# Mutating a minibinder against a MarR family regulator

The target is a MarR family transcriptional regulator from Actinomycetes. Its binding site is mostly helical, with nonpolar side chains interspersed among polar and charged ones. A 66-residue minibinder lays two helices against it.

Target sequence: MSDLGWELSTASVLFHEAVARRLGLTAVEHKALGMIVRGGPLPAGALAPQLSVGASAVTGIVDRLVRAGYVERRPDPDDRRRVLIAATADRPDLSAIFADLTREMGTVVARYDAEQLATIADYLEHTIAVLRAQTAKLSDPA

Starting binder sequence: SLEQEMAQFEIASAIIMANGEAQLAQLRQEGDPENREQIESLELFLEDYGEWASEQLEEYDEAIRQ

Predicted structure:
Amino acid sequence: MSDLGWELSTASVLFHEAVARRLGLTAVEHKALGMIVRGGPLPAGALAPQLSVGASAVTGIVDRLVRAGYVERRPDPDDRRRVLIAATADRPDLSAIFADLTREMGTVVARYDAEQLATIADYLEHTIAVLRAQTAKLSDPA
Amino acid sequence: SLEQEMAQFEIASAIIMANGEAQLAQLRQEGDPENREQIESLELFLEDYGEWASEQLEEYDEAIRQ
């Protein structure tokens, strides 16, 4: 019981790291890919500020994503000297992993009735609120 | 039924998201710079999973209306 929160956190982190590793990408490369999928096509320079890296590092990240088949470079139709980065249709699809996780969590959920699930949700909501408030106190020493 | 499937999906995905949000809040509250990579991985998961789950629920809504 006393280590349950630690055990849940550890299992969750390891799972999230395994999902990221499935792409064959570092965390910064995965973040860049997400930016391109959501906001692309976009110039490579748009990535540097949000990734907190220099221009040469962005070039390396994009080269890696191109090599993996997840993005491609396209000419900018409005400026032929400029190149845009766009997500490909061949990028890995995490849908099967997410669907399996959700299905397995559904079997866990099915063990409880509506009142029990409402209690669990209430616990989670209040715990999140407490942690966010405590974090804010440490971040804002006013 | 599709309504029952959607309800189960919605509850399951809400629990997955809430657990992740609680863990993220806990990692941030600890303030340990060694947690940076763990925080980044969790942030990326919540973003990706959350978007995927929202799309699935929209598909359920559309299917139920038909």
């Amino acid at each position: 019981m006393s280590d349950l929160g630690w055990e849940l956190s550890t299992a969750s982190v390891l799972f999230h790291e395994a999902v990221a590793r499935r792409l064959g990408l570092t965390a910064v490369e995965h973040k860049a890919l997400g930016m391109i999928v959501r906001g692309g096509p976009l110039p490579a320079g748009a990535l540097a500020p949000q990734l907190s890296v220099g221009a040469s590092a962005v070039t390396g990240i994009v080269d890696r994503l191109v090599r993996a088949g997840y993005v491609e470079r396209r000419p900018d139709p409005d400026d032929r000297r400029r190149v845009l980065i766009a997500a490909t249709a061949d990028r890995p699809d995490l849908s099967a992993i997410f669907a399996d996780l959700t299905r397995e969590m559904g079997t866990v959920v099915a063990r409880y009735d509506a009142e029990q699930l409402a209690t669990i949700a209430d616990y989670l909501e209040h715990t999140i609120a407490v942690l966010r408030a405590q974090t804010a106190k440490l971040s804002d020493p006013a | 039924s599709l309504e029952q499937e959607m309800a189960q999906f919605e509850i399951a995905s809400a629990i997955i998201m809430a657990n992740g949000e609680a863990q993220l809040a806990q990692l941030r509250q600890e303030g340990d710079p060694e947690n940076r990579e763990q925080i980044e991985s969790l942030e990326l998961f919540l973003e990706d999973y959350g978007e995927w789950a929202s799309e699935q629920l929209e598909e359920y809504d559309e299917a139920i209306r038909q």

All structures and binding changes described here are computed predictions, not laboratory measurements. Every mutation is made in the binder, starting from the parent sequence, meaning the best design so far.

## Ser41Thr + Glu47Asp

On the binder's second helix, Ser41 grazes target His16 and Glu17, while Glu47 forms a salt bridge with target Arg38. The variant is predicted to bind about as strongly as the parent sequence and is not kept. Thr41 rests on His16, but the shorter Asp47 loses the bridge, so the two effects may cancel.

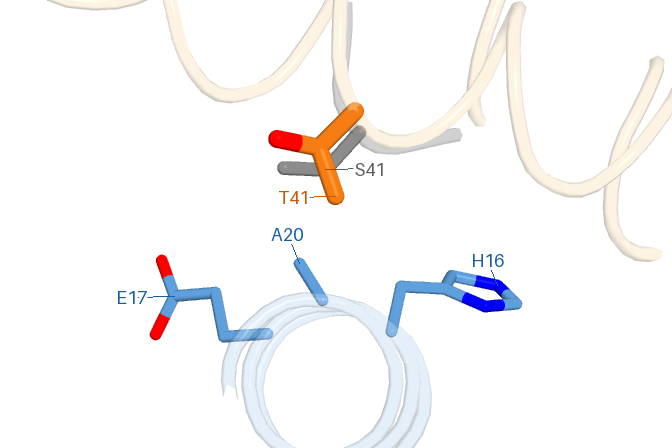
Ser41Thr beside target His16, Glu17 and Ala20, with the old side chain gray, the new one orange and target residues blue. These views use one predicted model apiece and draw its polar contacts as dashes; the text follows the consensus of the predictions, so the two can differ.

## Ser41His + Asp48Glu

Ser41 makes only glancing contact, whereas Asp48 hydrogen-bonds to target His30 and lies against target Phe98. Predicted binding goes up, and both mutations enter the parent sequence. Glu48 keeps the same partners, His41 reaches target Ala20 and Ala27, and binder Glu37 gains a hydrogen bond to the Ala27 backbone. Broader coverage may explain the gain, though neither mutation is tested alone.

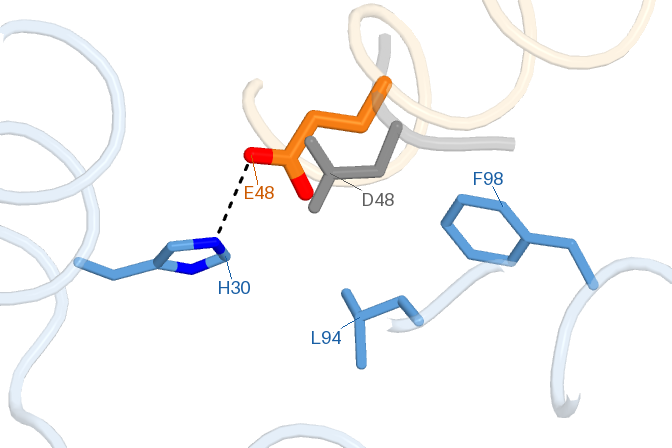
Asp48Glu beside target His30, Leu94 and Phe98.

## His41Ile + Leu44Asp

His41 covers target Ala20 and Ala27, and Leu44 lies against target His30 and Lys31. The variant shows a computed loss in affinity. Ile41 contacts target His16 and Ala20, Asp44 hardly engages, and binder Glu37 loses its hydrogen bond. Poorer packing around Ala27 and His30 is a plausible cause.

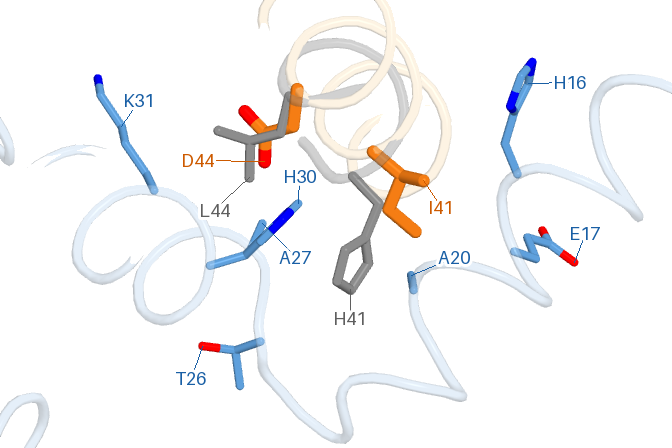
His41Ile + Leu44Asp near target His16, Ala20, Ala27, His30 and Lys31.

## His41Ser + Leu44Ile + Glu48Ser

Here His41 and Leu44 change together with Glu48, the hydrogen-bonding partner of target His30. With these mutations in place, modelled binding is weaker than for the parent sequence. Ile44 still packs, against target Ala27 and His30, but Ser41 reaches only target His16 and Ser48 only target Phe98. The serines are probably too short to preserve the earlier contacts.

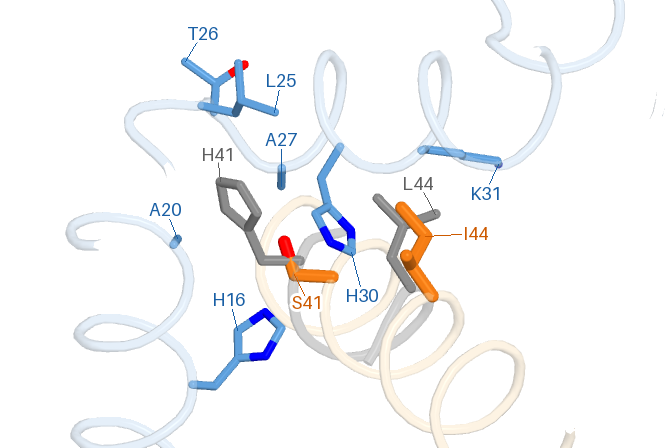
His41Ser + Leu44Ile near target His16, Ala20, Ala27 and His30.

## Asn19Asp + Phe45Leu + Tyr49Leu

Asn19, on the first helix, touches target Leu8. Phe45 and Tyr49 both meet target Phe98, with Phe45 also against target His16 and Tyr49 hydrogen-bonded to target Thr102. Introduced into the parent sequence, the mutations produce a large predicted loss in binding.

Leu45 shifts to target Val19 and His30, while Leu49 keeps Phe98 but has no hydroxyl for Thr102. Losing both aromatic side chains probably outweighs a new hydrogen bond from Asp19 to target Ser12.

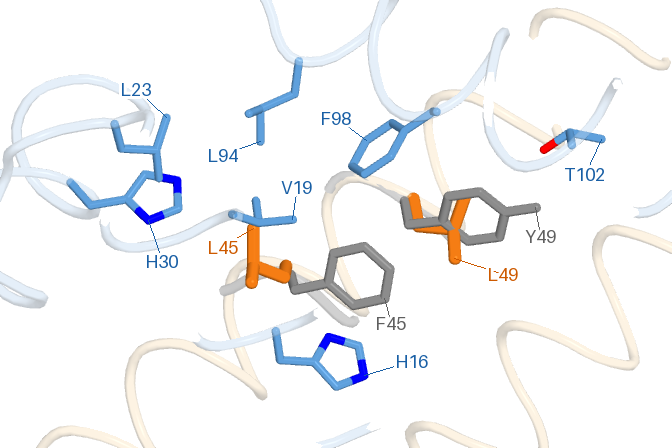
Phe45Leu + Tyr49Leu near target His16, Val19, His30, Phe98 and Thr102.

## Gln8Lys + Glu48Lys

Gln8 hydrogen-bonds to the backbone of target Gly106, and Glu48 to target His30. This variant is expected to bind less strongly. Both bonds disappear, although Lys48 still leans on target Phe98. A charged lysine cannot accept a hydrogen bond as a carboxylate can, which may make it a poor partner for His30.

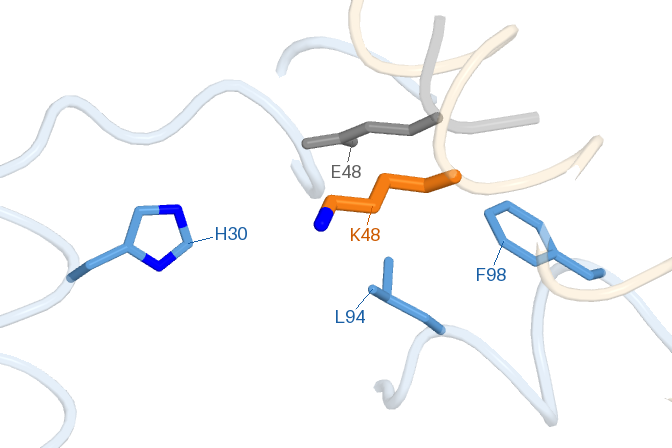
Glu48Lys beside target His30, Leu94 and Phe98.

## Ala12Trp + Leu44Ser

Ala12, on the first helix, sits against target Met105, and Leu44 against target His30 and Lys31. Predicted binding falls sharply. The binder cannot be placed reliably, so its contacts are unknown. Tryptophan may be too bulky for the space alanine occupies, and the loss of leucine may also contribute.

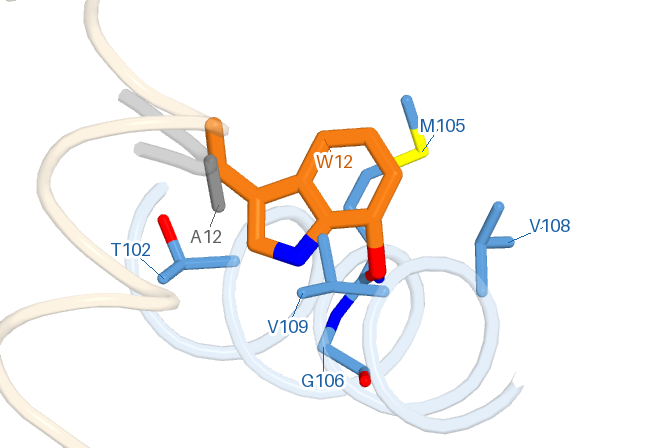
Ala12Trp near target Thr102, Met105, Gly106 and Val109.

## Ile15Val + Leu44Ala + Glu48Asp

Ile15 contacts target Met105 and Leu124, while Leu44 and Glu48 both meet target His30. Computed affinity is essentially unchanged, and the parent sequence stays. Val15 keeps Met105, Ala44 keeps His30, and Asp48 preserves the hydrogen bond. These retained contacts, with a new salt bridge from binder Glu43 to target Lys31, may offset the shortening.

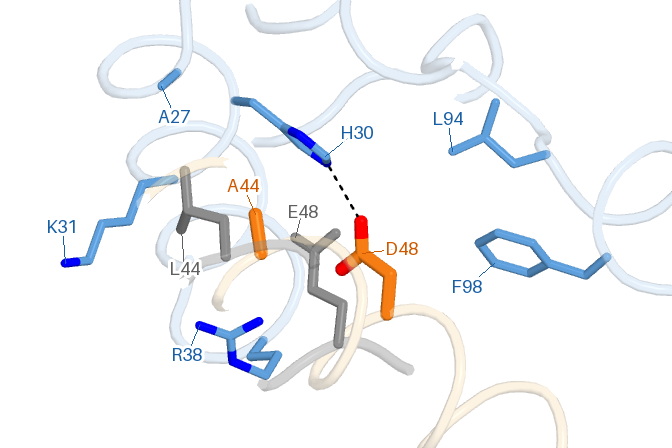
Leu44Ala + Glu48Asp near target His30, Lys31 and Phe98.

## Ala18Lys + Glu21Ala + Gln23Met

Along the first helix, Ala18 touches target Leu124 and Ile128, Glu21 pairs with target Arg132, and Gln23 meets target Ser12 and Val13. With these mutations, predicted binding is weaker. Lys18 gains a salt bridge to target Glu125, Ala21 gives up the one to Arg132, and Met23 packs against target Ser9, Ser12 and Val13. Methionine may suit the serines poorly, but the contacts single out no cause.

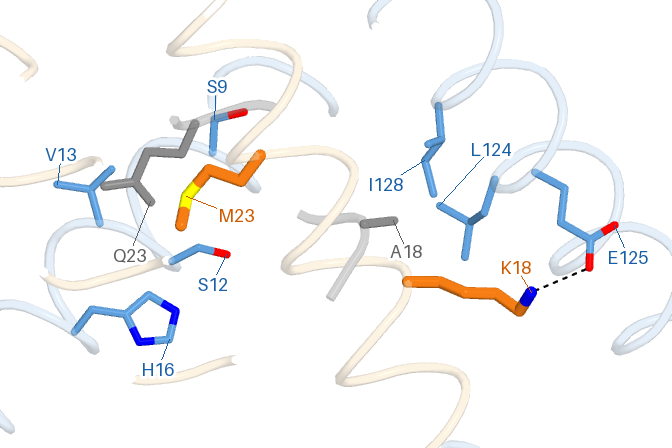
Ala18Lys + Gln23Met near target Ser9, Ser12, Val13, Leu124 and Glu125.

## Gln8Arg + Ile11Phe + Ala12Val

Gln8 bonds to target Gly106, Ile11 lies against target Val109 and Leu117, and Ala12 meets target Met105. The mutations produce no net change in modelled binding and are not kept. Arg8 has no stable partner, Phe11 keeps both neighbors, and Val12 adds target Thr102, Gly106 and Val109. This patch seems to accept modest nonpolar enlargement.

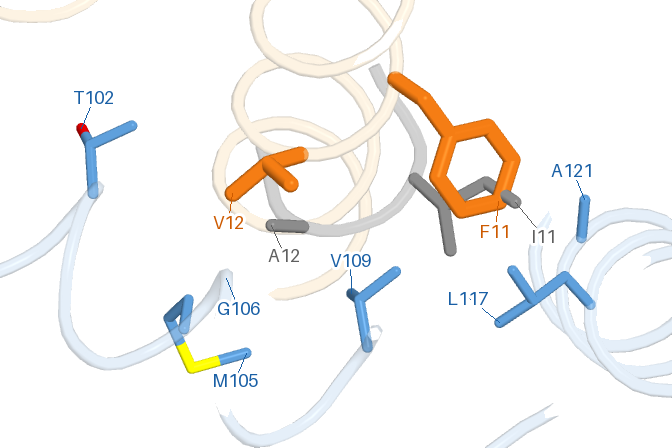
Ile11Phe + Ala12Val near target Thr102, Met105, Val109 and Leu117.

## Gln38Leu + Glu40Leu + Leu42Ile

Early in the second helix, Gln38 hydrogen-bonds to target Glu17, Glu40 touches target Ala27, and Leu42 meets target His16. The variant is predicted to bind more strongly, and all three mutations join the parent sequence.

Leu38 now rests on target Val13, while Leu40 and Ile42 keep Ala27 and His16. Binder His41 adds target Thr26, and binder Phe45 adds target Phe15 and Val19. Matching nonpolar side chains to valine and alanine probably seats the helix better, though the individual contributions cannot be separated.

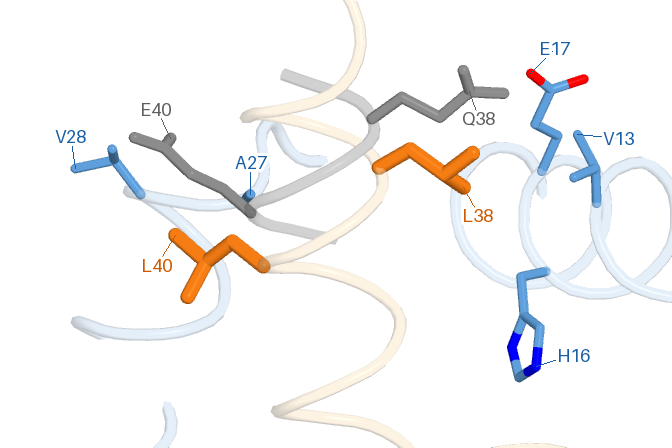
Gln38Leu + Glu40Leu near target Val13, Glu17 and Ala27.

## Gln8His + Gln23Asn + Glu37Trp

All three original residues make hydrogen bonds: Gln8 to target Gly106, Gln23 now to target Ser9 and Ser12, and Glu37 to target Ala27. Computed binding goes down. His8 moves to target Val109 and Ala110, Trp37 moves to target Ala20, and Asn23 still bonds to both serines. The first helix also loses target Leu124, Leu131 and Arg132, suggesting a wider shift in its seating.

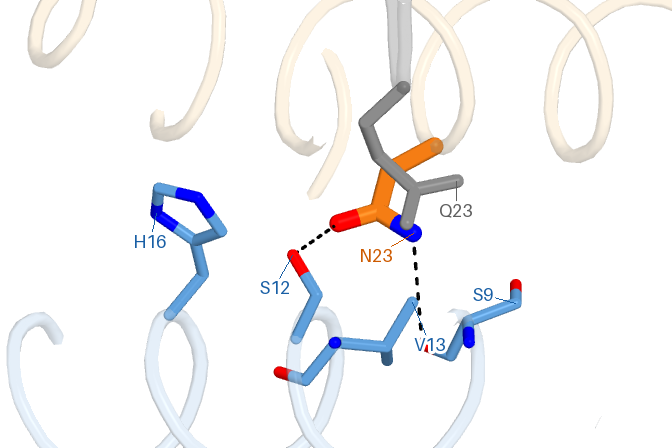
Gln23Asn beside target Ser9, Ser12, Val13 and His16.

## Gln8His + Gln23His + Glu48Asp

The same two glutamines change, this time with Glu48, which contacts target His30 and Phe98. The result is a predicted loss in affinity. His8 makes no lasting contact, but His23 bonds to both target serines, and Asp48 keeps its partners while adding a salt bridge to target Arg38. These contacts do not readily explain the loss.

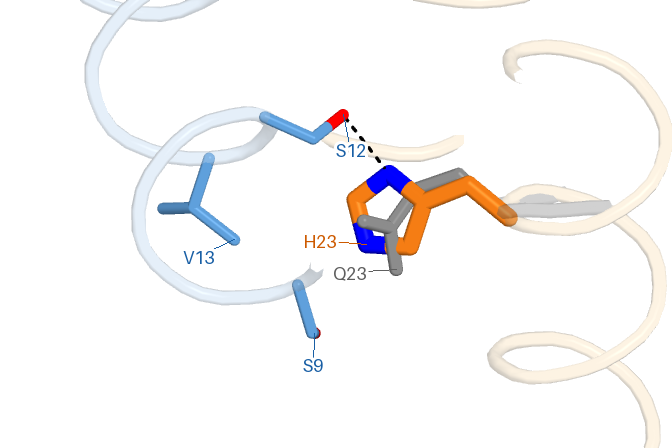
Gln23His beside target Ser9, Ser12 and Val13.

## Ala25Thr + Glu48Pro

Ala25 touches target Leu131, and Glu48 bonds to target His30. With both replaced, binding is expected to be weaker. Thr25 loses Leu131, and Pro48 retains only target Phe98. Proline lacks both the carboxylate and a backbone amide hydrogen, so it may also disturb the helix.

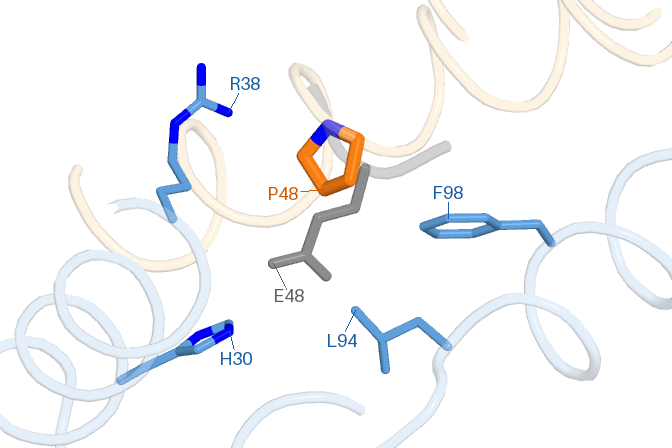
Glu48Pro near target His30, Arg38, Leu94 and Phe98.

## Ala12Pro + Glu21Met + Gln29Leu

Ala12 meets target Met105, Glu21 pairs with target Arg132, and Gln29 brushes target Thr135. Together the mutations produce a loss in computed binding. Pro12 adds target Gly106 and Val109, but Met21 and Leu29 find no steady partners, and binder Gln8 and Ala18 lose contacts. Distortion of the first helix by proline is one possible reason.

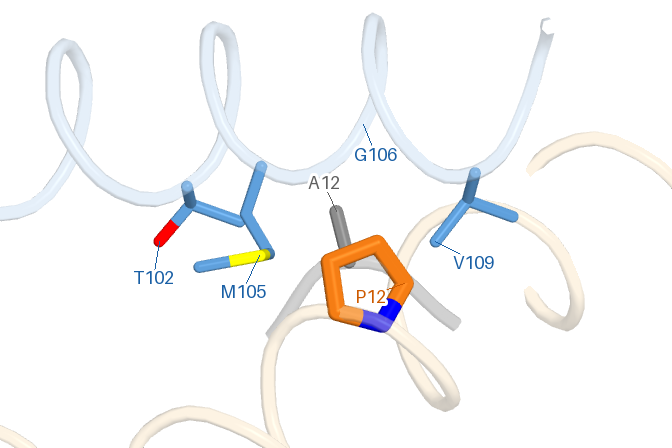
Ala12Pro near target Thr102, Met105, Gly106 and Val109.

## Gln8Ser + Glu21Arg + Ala22Ser

Gln8 bonds to target Gly106, Glu21 bridges to target Arg132, and Ala22 skims target Ile128 and Leu131. The variant is predicted to bind about as strongly, leaving the parent sequence in place. Ser22 packs against Ile128, Ser8 loses the hydrogen bond, and Arg21 puts a like charge near Arg132. Neither lost polar interaction therefore appears essential.

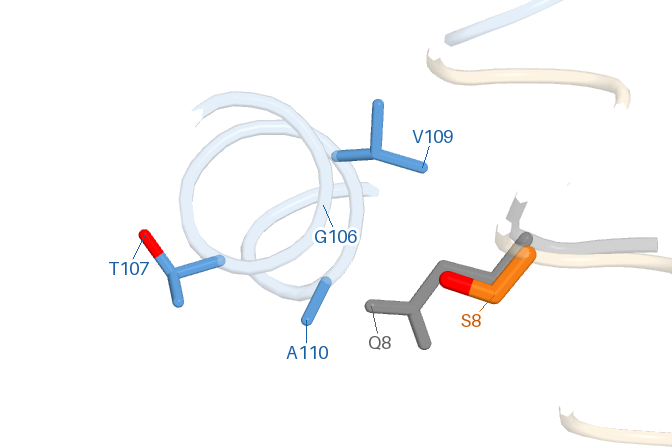
Gln8Ser near target Gly106, Thr107, Val109 and Ala110.

## Ala12Leu + Tyr49Glu

Ala12 rests on target Met105, while Tyr49 meets target Phe98 and bonds to target Thr102. Modelled binding drops steeply. Leu12 touches target Thr102, Met105 and Val109, but binder Gln8 and Ile11 lose contacts, which suggests crowding. Glu49 loses the hydrogen bond and places a charge against Phe98, another likely cost.

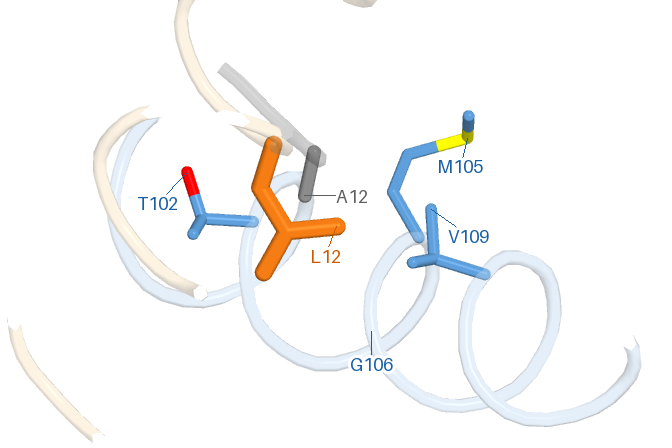
Ala12Leu near target Thr102, Met105, Gly106 and Val109.

## Ala12Asp + Phe45Ile + Glu48Ile

Ala12 contacts target Met105, Glu48 bonds to target His30, and Phe45 nests among target Phe15, His16, Val19 and Phe98. The variant shows a large predicted loss in affinity, and no reliable arrangement of the complex emerges. A charge beside methionine, a missing aromatic ring and a missing partner for His30 could each contribute.

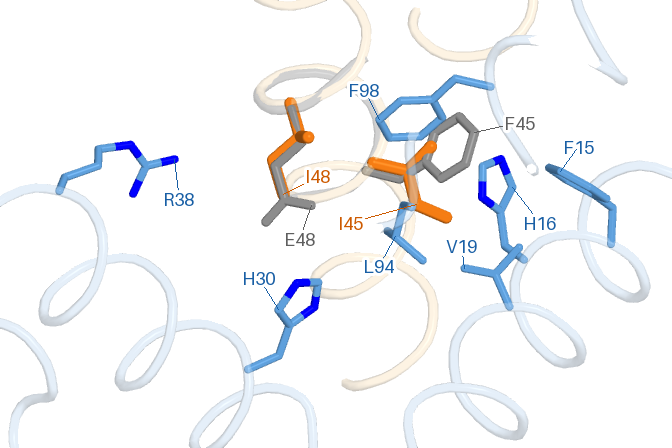
Phe45Ile + Glu48Ile laid onto the parent's pose, near target Phe15, His16, Val19, His30 and Phe98.

## What the target wants from a binder

The best design carries Gln38Leu + Glu40Leu + Ser41His + Leu42Ile + Asp48Glu. Its interface is modelled with confidence, and its predicted binding is far better than that of the starting design.

Final binder sequence: SLEQEMAQFEIASAIIMANGEAQLAQLRQEGDPENRELILHIELFLEEYGEWASEQLEEYDEAIRQ

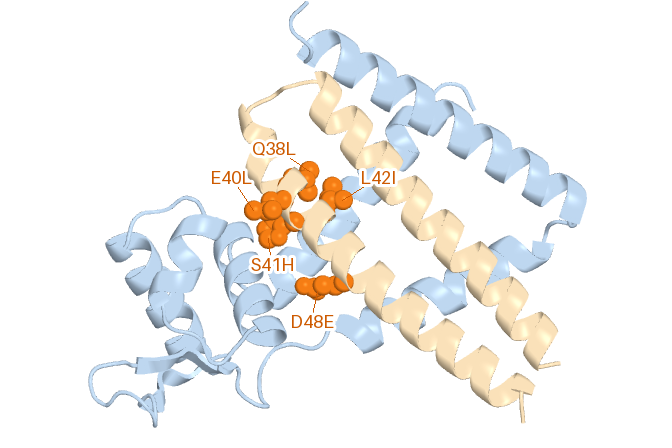
The final complex, with the target pale blue, the binder pale orange and side chains that differ from the start as orange spheres.

Because the mutations come in groups, preferences at single positions remain inferences. On the binder's second helix, the predictions favor aromatic Phe45 and Tyr49, which join the unvaried Trp52 around target Phe98. They also favor an acidic residue at 48 for target His30, histidine at 41 over target Ala20 and Ala27, and nonpolar side chains at 38, 40 and 42.

On the first helix, they favor nonpolar residues at 11 and 15 and a small one, alanine or valine, at 12, facing the patch around target Met105 and Val109. Glutamine remains the preferred choice at 23 beside the target serines, while positions 8 and 21 appear more forgiving. The predictions argue against bulk or charge at 12, proline within either helix, small polar residues at 44, and removal of the rings at 45 and 49 or the carboxylate at 48.